Researcher: The target is a DUF2383 domain-containing protein from Luteolibacter ambystomatis, and the binder is a 93-residue minibinder.

Target: MNYNGACIRICEALLHAECGARLGWSMSASQLGSDVELTAVNQSLSCHESNILRLRNHLRALEASPMCDIEPDEQLLRAFAEADACEHSGPVLDYLQRIETSLIEAYESALASPDTMPGIRDSIRLVLLPSVEAVLIRLKELPLPKAR

Starting design: SLIDELRDALAEASEDSEDVLLVNDLVLQIERFYERRAARGADPARLSRRARRLRRLFEFRYPDLAAVASPENRRLLGLAREALERLEEELRR

Computed backbone of the complex, before any changes:
């Protein structure tokens, strides 16, 4: 029996957002070719994959489905098309920055919610959110993609 | 087909491992490359360069993933490698 449906919905929303971020980074590899960019992609994928596994475990502990099926959204596909048109990775990097920022905001909202159970709140505060913040910092430190 | 073999292997794999997440993602991207190749106005050389970048990411990650992979997941990674190589070859003239 599941008496904390609101916490389950919070974890499901976070898992969906993490899966979207992971997919965005993975698909962006075809647009990012420098060694610095590939290192950032690998580190970002590892962070999101780790967060996904932790969120799945939270959902299992709540006796809820740990589903993580997702397809590329229209904004990602548009960023690809724009990168093709200008022949550099800027539009893809801008998309990744927006999705990471949105994910941070989702974690911050979960921390502010009274519906987030204490153990899950601690997981967000100590592990999940800091990982995503590190991804965004690394992304912002990448060299500017103009003139490629 | 090799992509069908890869899907079958994925269906039997644990969904909790980084290997499975990576390979599922590669299946989606390979399918999209074939869709773009078939589209009107396709640029084969550009698609081939992008497929090579995707293979470079896989090769960058492969040693660490394969080192700890189960026998089943190591086979999965091997199939993914073959699928990426086949894609790159088919996108070249």
């Amino acid at each position: 029996m599941n008496y904390n449906g609101a916490c389950i919905r919070i974890c499901e929303a976070l898992l969906h957002a993490e899966c979207g971020a992971r997919l965005g980074w993975s698909m962006s590899a075809s647009q990012l070719g420098s060694d610095v960019e590939l290192t950032a992609v690998n580190q970002s994928l590892s962070c999101h994959e780790s967060n996904i596994l932790r969120l799945r475990n939270h959902l299992r502990a709540l006796e809820a489905s740990p589903m993580c099926d997702i397809e590329p959204d229209e904004q990602l596909l548009r960023a690809f098309a724009e990168a093709d048109a200008c022949e550099h990775s800027g539009p893809v990097l801008d998309y990744l920055q927006r999705i990471e920022t949105s994910l941070i905001e989702a974690y911050e909202s979960a921390l502010a919610s009274p519906d987030t159970m204490p153990g899950i709140r601690d997981s967000i505060r100590l592990v999940l959110l800091p990982s995503v913040e590190a991804v965004l910092i690394r992304l912002k430190e990448l060299p500017l993609p103009k003139a490629r | 087909s090799l992509i069908d073999e890869l899907r079958d292997a994925l269906a039997e794999a644990s969904e909790d491992s980084e290997d499975v997440l990576l390979v599922n993602d590669l299946v989606l991207q390979i399918e999209r490359f074939y869709e773009r190749r078939a589209a009107r106005g396709a640029d084969p050389a550009r698609l081939s360069r992008r497929a090579r970048r995707l293979r470079r990411l896989f090769e960058f990650r492969y040693p660490d993933l394969a080192a700890v992979a189960s026998p089943e997941n190591r086979r999965l990674l091997g199939l993914a490698r073959e699928a990426l190589e086949r894609l790159e070859e088919e996108l070249r003239r």

How does the binder sit?

Modeller: Its second and third helices lie against a mostly helical surface. Binder Asp16 and Asp25 pair with target arginines, while binder Arg46, Arg50, Arg56 and Arg61 pair with acidic residues. Binder Leu57 rests on target Ala29 and Val41, and binder Phe60 on target Thr39 and Asn42. Every structure and binding outcome here is computed, and none is measured.

Researcher: In the first trial, would E12Q/D25L/Q29R/R61A hurt the binder's grip?

Modeller: Yes, it is predicted to weaken binding, and no reliable pose emerges. The changes remove salt bridges from binder Asp25 to target Arg22 and from binder Arg61 to target Glu49. Those losses could matter, but their effects can't be separated from the other changes.

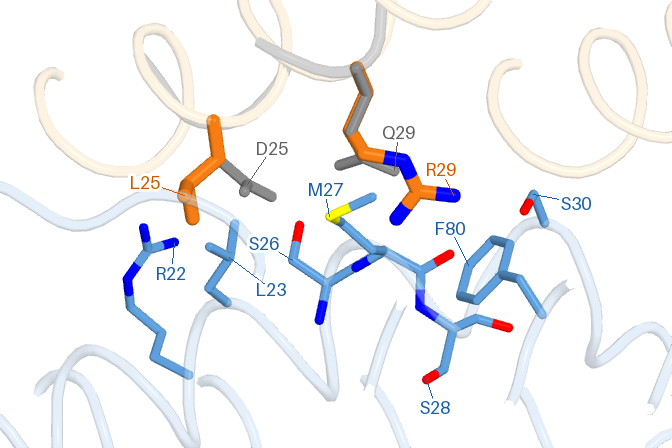
D25L and Q29R overlaid on the earlier pose near target Arg22, Ser26 and Met27, with old side chains gray, new ones orange and target residues blue. The close-ups each come from a single predicted structure, whose polar contacts are dashed; the text counts only contacts that most of the models share.

Researcher: Does L21I/L57Q/F60R/R61H compromise recognition of the target?

Modeller: Yes, predicted recognition suffers, and the binder's placement is uncertain. Binder Leu57 and Phe60 give way to polar side chains, and Arg61's bridge to target Glu49 goes too. No single change can be blamed.

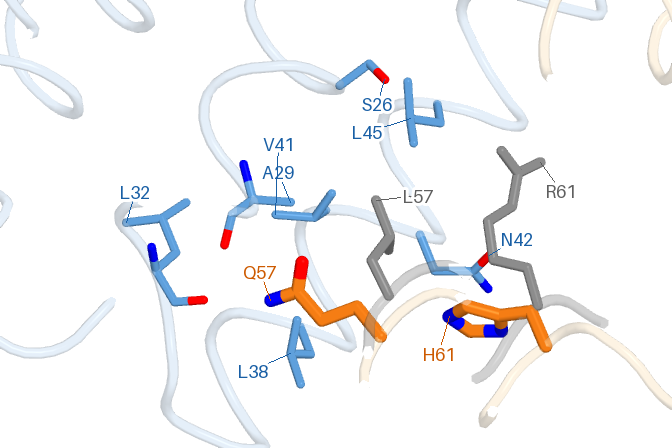
L57Q and R61H overlaid on the earlier pose near target Ala29, Val41 and Asn42.

Researcher: Would D25Y/R50L/R53Y/R56K bind less well than the working design?

Modeller: Yes, less well in the prediction, with no dependable pose. Binder Asp25 and Arg50 lose the charges that paired with target Arg22 and Asp84, a plausible cost. The starting design stays.

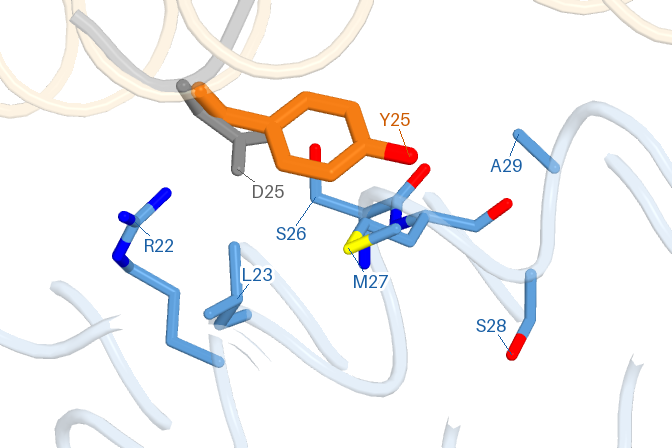
D25Y overlaid on the earlier pose near target Arg22, Leu23 and Ser26.

Researcher: Evaluate Q29I: better binder, worse binder, or equivalent?

Modeller: A far better binder, as modelled. Binder Gln29 hydrogen-bonded to target Ser26 and lay against Met27; isoleucine packs against both. Binder Asp25 and Leu28 also reach target Leu23, and binder Arg36 pairs with target Asp84. A nonpolar side chain probably suits this greasy patch better than an amide. This becomes the working design.

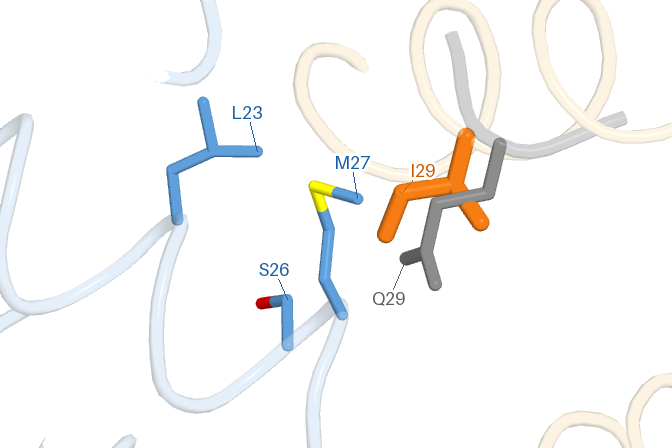
Q29I beside target Leu23, Ser26 and Met27.

Researcher: Is R32I/R53M/F60N/R61W worse at binding than the working design?

Modeller: Yes, it is predicted to be far worse, and it finds no convincing pose. Binder Arg32 had rested on target Pro72 and Leu77, binder Arg53 on target Ser30, and binder Phe60 and Arg61 on target Asn42. With all of these altered, the cause is unresolved.

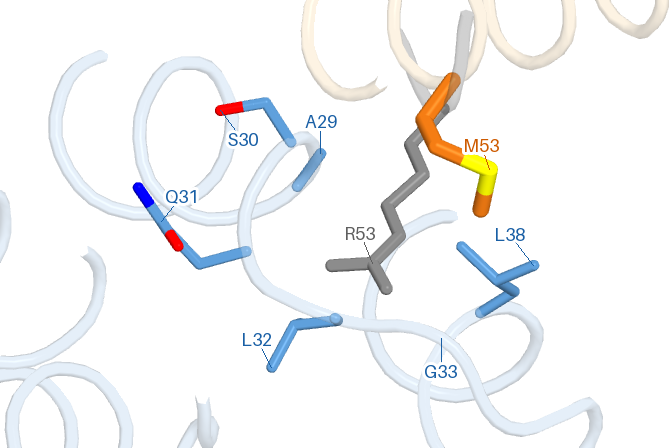
R53M beside target Ser30, Gln31 and Gly33.

Researcher: What is the expected outcome of R61Y alone?

Modeller: Likely much impaired, with no trustworthy pose. Binder Arg61 hydrogen-bonds to target Asn42 and forms a salt bridge with Glu49. Tyrosine can donate a hydrogen bond, but it lacks the positive charge and flexible reach that this site seems to need.

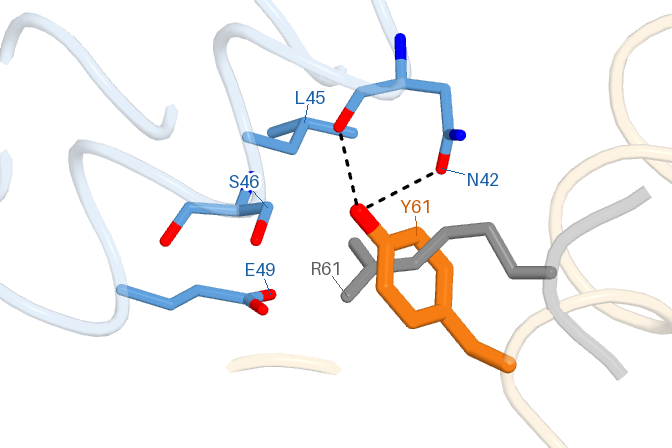
R61Y beside target Asn42, Leu45 and Glu49.

Researcher: Would L57W hurt the binder's grip?

Modeller: Yes, predicted binding weakens sharply. Binder Leu57 nestles among target Ala29, Leu38, Val41, Asn42 and Leu45. Tryptophan hydrogen-bonds to Asn42 but loses Leu38, while binder Phe60 also leaves Leu38 and binder Arg61 loses its hydrogen bond to Asn42. The double ring may be too bulky, disturbing its neighbours.

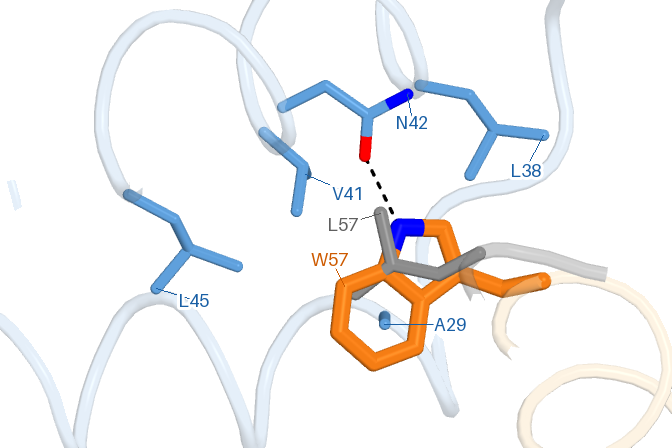
L57W among target Ala29, Leu38, Val41, Asn42 and Leu45.

Researcher: Does F60A compromise recognition?

Modeller: Yes, severely, according to the prediction. Binder Phe60 covers target Leu38 and Asn42, whereas alanine reaches only Leu38. Binder Arg61 lets go of Asn42 as well, so the ring may both cover the surface and help position its neighbour.

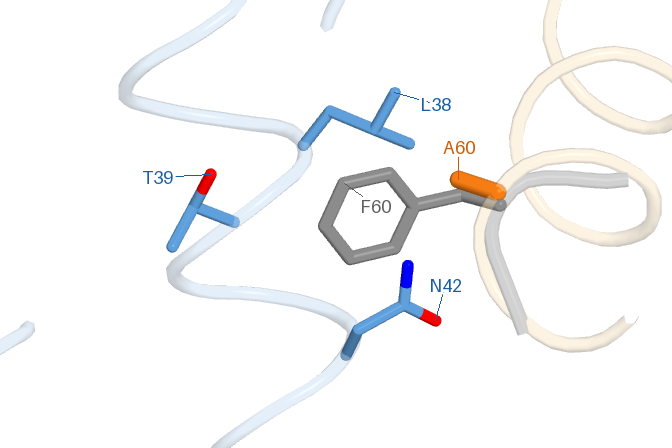
F60A beside target Leu38, Thr39 and Asn42.

Researcher: Would L54E bind less well than the working design?

Modeller: Yes, it is expected to bind less well. Binder Leu54 only grazes target Ser26 and Ala29, while glutamate touches target Ser30 and hydrogen-bonds to its backbone. That bond may not repay the cost of drawing a charged group out of water.

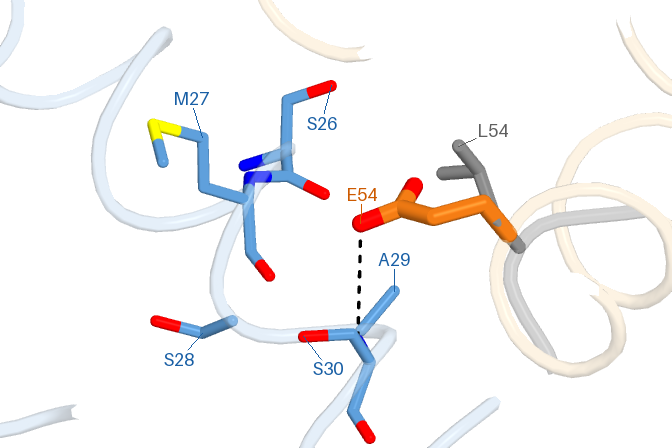
L54E beside target Ser26, Ala29 and Ser30.

Researcher: How does I29V/R36P/R50N/L57I rate: better, worse or equivalent?

Modeller: A far worse binder in the model. Binder Val29 keeps target Met27 but loses Ser26, and binder Ile57 misses target Asn42 and Leu45. The salt bridges from binder Arg36 and Arg50 to target Asp84 vanish, though Asn50 hydrogen-bonds there. Proline may also strain the binder's helix. Any of these could contribute.

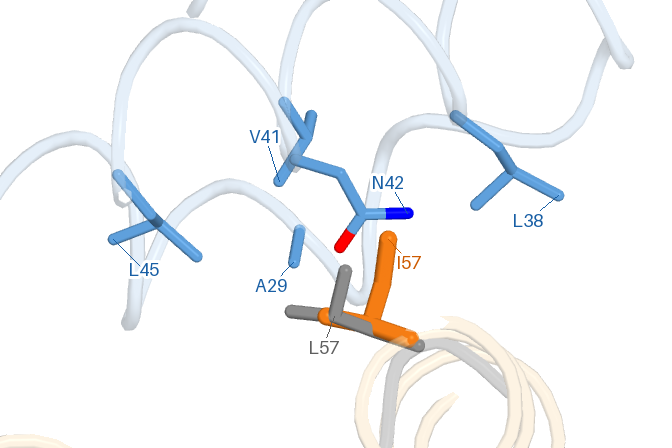
L57I among target Ala29, Leu38, Val41, Asn42 and Leu45.

Researcher: Is F33S worse at binding than the working design?

Modeller: Yes, far worse, the prediction says. Binder Phe33 merely brushes target Ser30, and serine makes no lasting contact. The contacts don't explain so large a drop; perhaps the ring supports the binder's own helix packing.

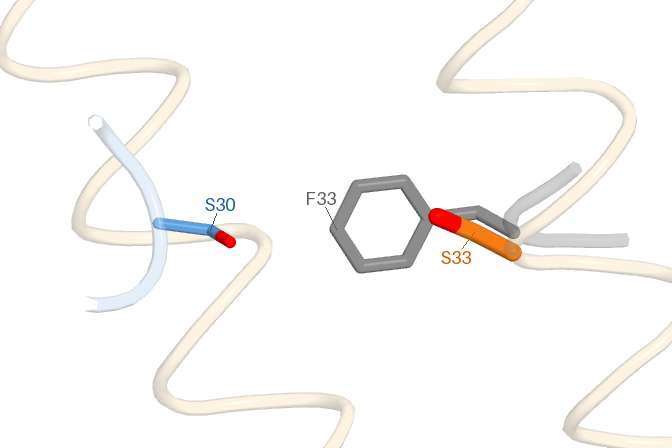
F33S near target Ser30.

Researcher: What should we expect from R50T?

Modeller: Binding is likely to be much impaired. Binder Arg50 lies along target Ser30 and Gln31 and pairs with Asp84. Threonine, short and neutral, keeps only Ser30, which suggests that both reach and charge count here.

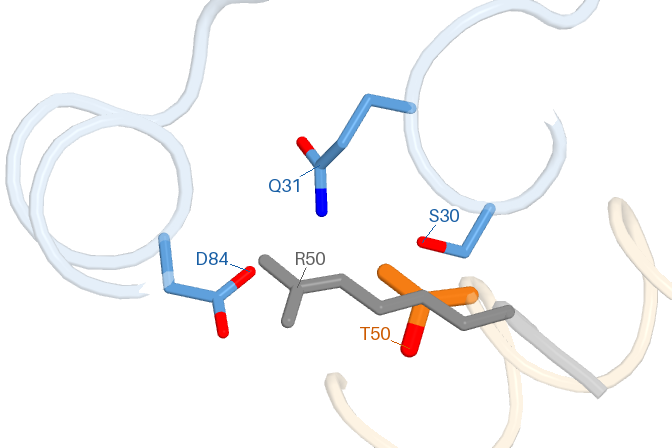
R50T with target Ser30, Gln31 and Asp84.

Researcher: Would F60R hurt the binder's grip?

Modeller: Yes, the modelled grip is much weaker. Arginine keeps target Leu38, gains a salt bridge with Asp35 and hydrogen-bonds to Thr39. But it gives up the ring's contact with target Asn42, and binder Arg61 loses its hydrogen bond there, just as with F60A. The new polar contacts apparently can't make up for that.

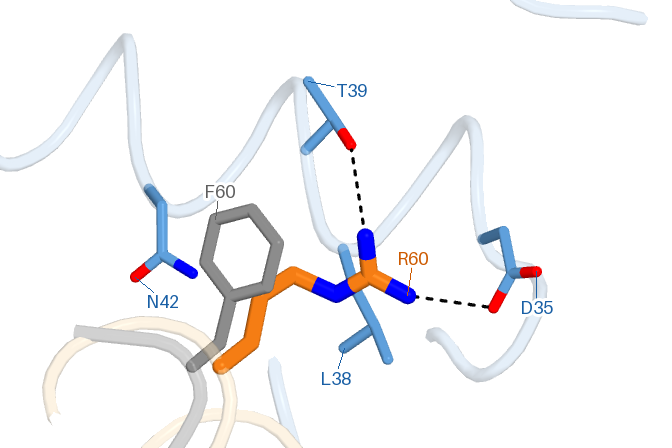
F60R with target Asp35, Leu38, Thr39 and Asn42.

Researcher: Does E18Q compromise recognition?

Modeller: No, predicted recognition improves. Binder Glu18 sat against target Glu49, putting like charges together. Glutamine keeps the contact without the charge, and that relief probably outweighs small losses at target Arg22 and Leu77. The working design now carries Q29I and E18Q.

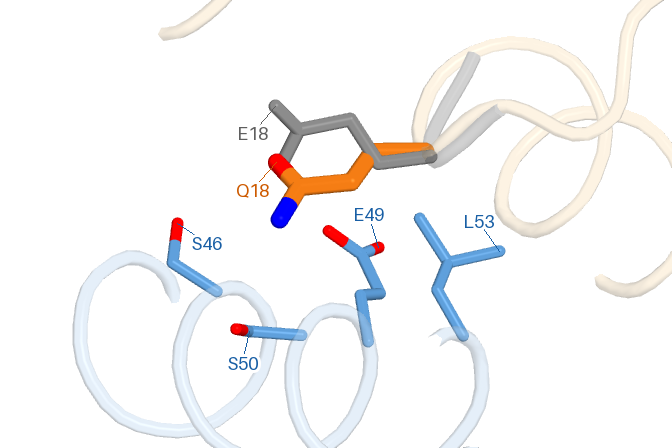
E18Q beside target Ser46, Glu49 and Leu53.

Researcher: Would R53M by itself bind less well than the working design?

Modeller: No, it is predicted to bind about as well. Binder Arg53 touches target Ser30 and Gly33 and hydrogen-bonds to the Gln31 backbone; methionine simply lies against Ser30 and Gln31. The charge seems dispensable, hinting that the other changes drove the loss with R32I/R53M/F60N/R61W. The working design keeps arginine.

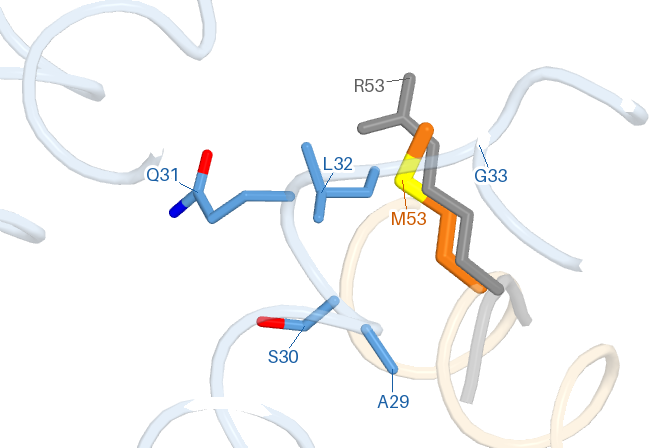
R53M near target Ser30, Gln31 and Gly33.

Researcher: Evaluate N24Q/L28I/R40A/L57F: better, worse or equivalent?

Modeller: A better binder by prediction. Binder Phe57 keeps leucine's partners and adds target Leu45, which Leu57 was no longer touching. Binder Ile28 adds target Leu23 to its contact with Pro72. Binder Gln24 just skims target Arg22, and position 40 has no steady contact before or after. Fuller nonpolar packing may explain the gain, though no change is isolated. All four join the working design.

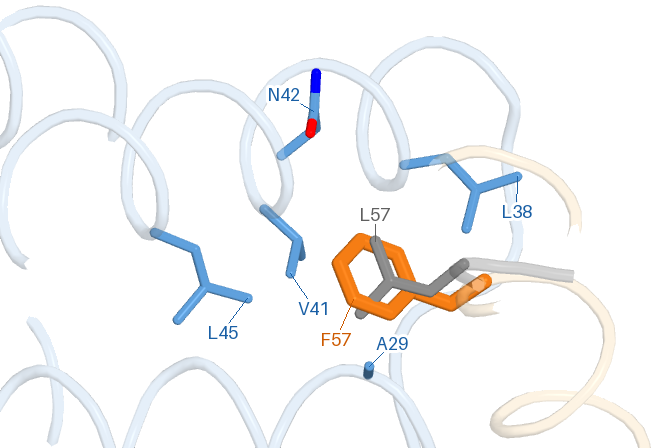
L57F among target Ala29, Leu38, Val41, Asn42 and Leu45.

Researcher: Is L21E/R50K/L54K/F57M worse at binding than that?

Modeller: Yes, its computed binding is far worse. Binder Leu21 lay against target Arg22, Glu49, Ile52 and Leu53. Glutamate keeps only Arg22 of these, pairing with it and Arg56, while binder Asp16 loses its own bridge to Arg56. Binder Lys50 still pairs with target Asp84, binder Lys54 hydrogen-bonds to target Ser26, and binder Met57 loses target Leu45. Lost nonpolar packing is a plausible cause, but it can't be pinned on one change.

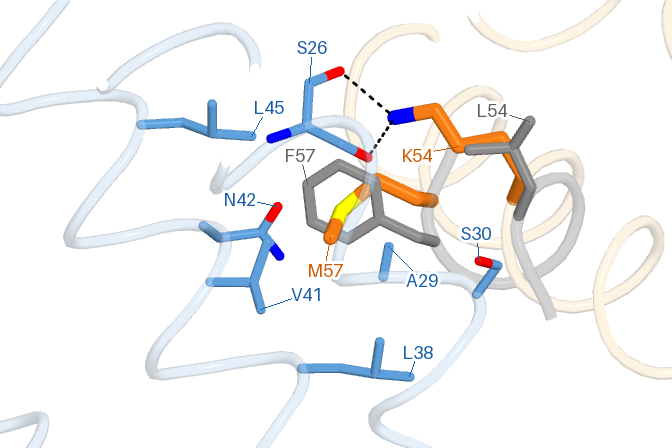
F57M and L54K near target Ser26, Ser30, Val41 and Leu45.

Researcher: What is the expected outcome of D25L relative to the working design?

Modeller: Likely much impaired, with no credible pose. Binder Asp25 forms a salt bridge with target Arg22, hydrogen-bonds to Ser26 and touches Leu23. Leucine can make neither polar bond, which may also help explain the earlier trials that replaced this aspartate.

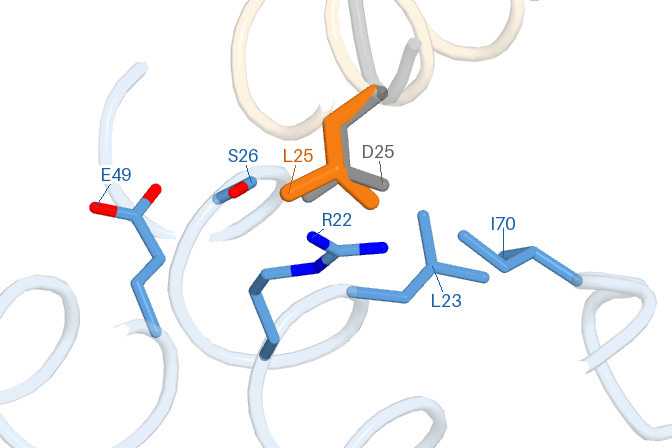
D25L beside target Arg22, Leu23 and Ser26.

Researcher: Which design comes out best overall?

Modeller: The one carrying E18Q/N24Q/L28I/Q29I/R40A/L57F. It is predicted to bind far better than the start, with a confidently modelled interface.

Final design: SLIDELRDALAEASEDSQDVLLVQDLVIIIERFYERRAAAGADPARLSRRARRLRRFFEFRYPDLAAVASPENRRLLGLAREALERLEEELRR

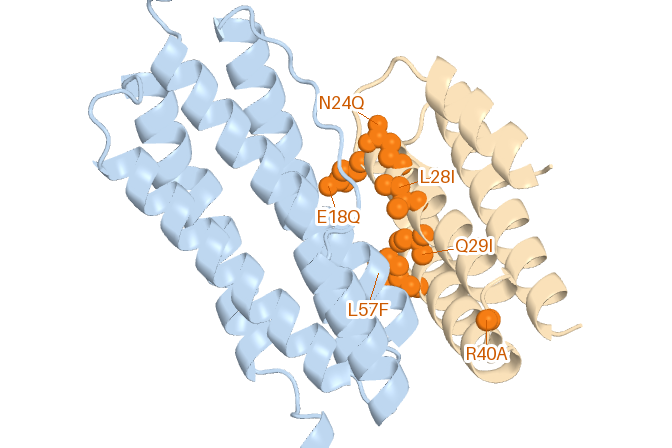
The final complex, with the target pale blue, the binder pale orange and the side chains that differ from the start as orange spheres.

Researcher: So what does this target want from a binder?

Modeller: The predictions favor nonpolar packing framed by well-placed charges. On the binder, that means isoleucine at 29 against target Met27, and leucine or phenylalanine at 57 among target Ala29, Leu38, Val41 and Leu45. They also favor keeping binder Phe60 over target Asn42, along with binder Phe33 and Leu54, despite their light contacts. The case for binder Leu21 and Ile28 rests only on grouped changes.

The favored charge pairs are binder Asp25 with target Arg22, binder Arg50 with target Asp84, and binder Arg61 with target Glu49. Binder position 18, also beside Glu49, does better as neutral glutamine, while 53 tolerates methionine.

The predictions argue against an acid facing target Glu49, tryptophan at binder position 57, and stripping the charge from those pairs. They also discourage trading nonpolar side chains for charged ones at binder positions 54 and 60, even when a new hydrogen bond or salt bridge appears.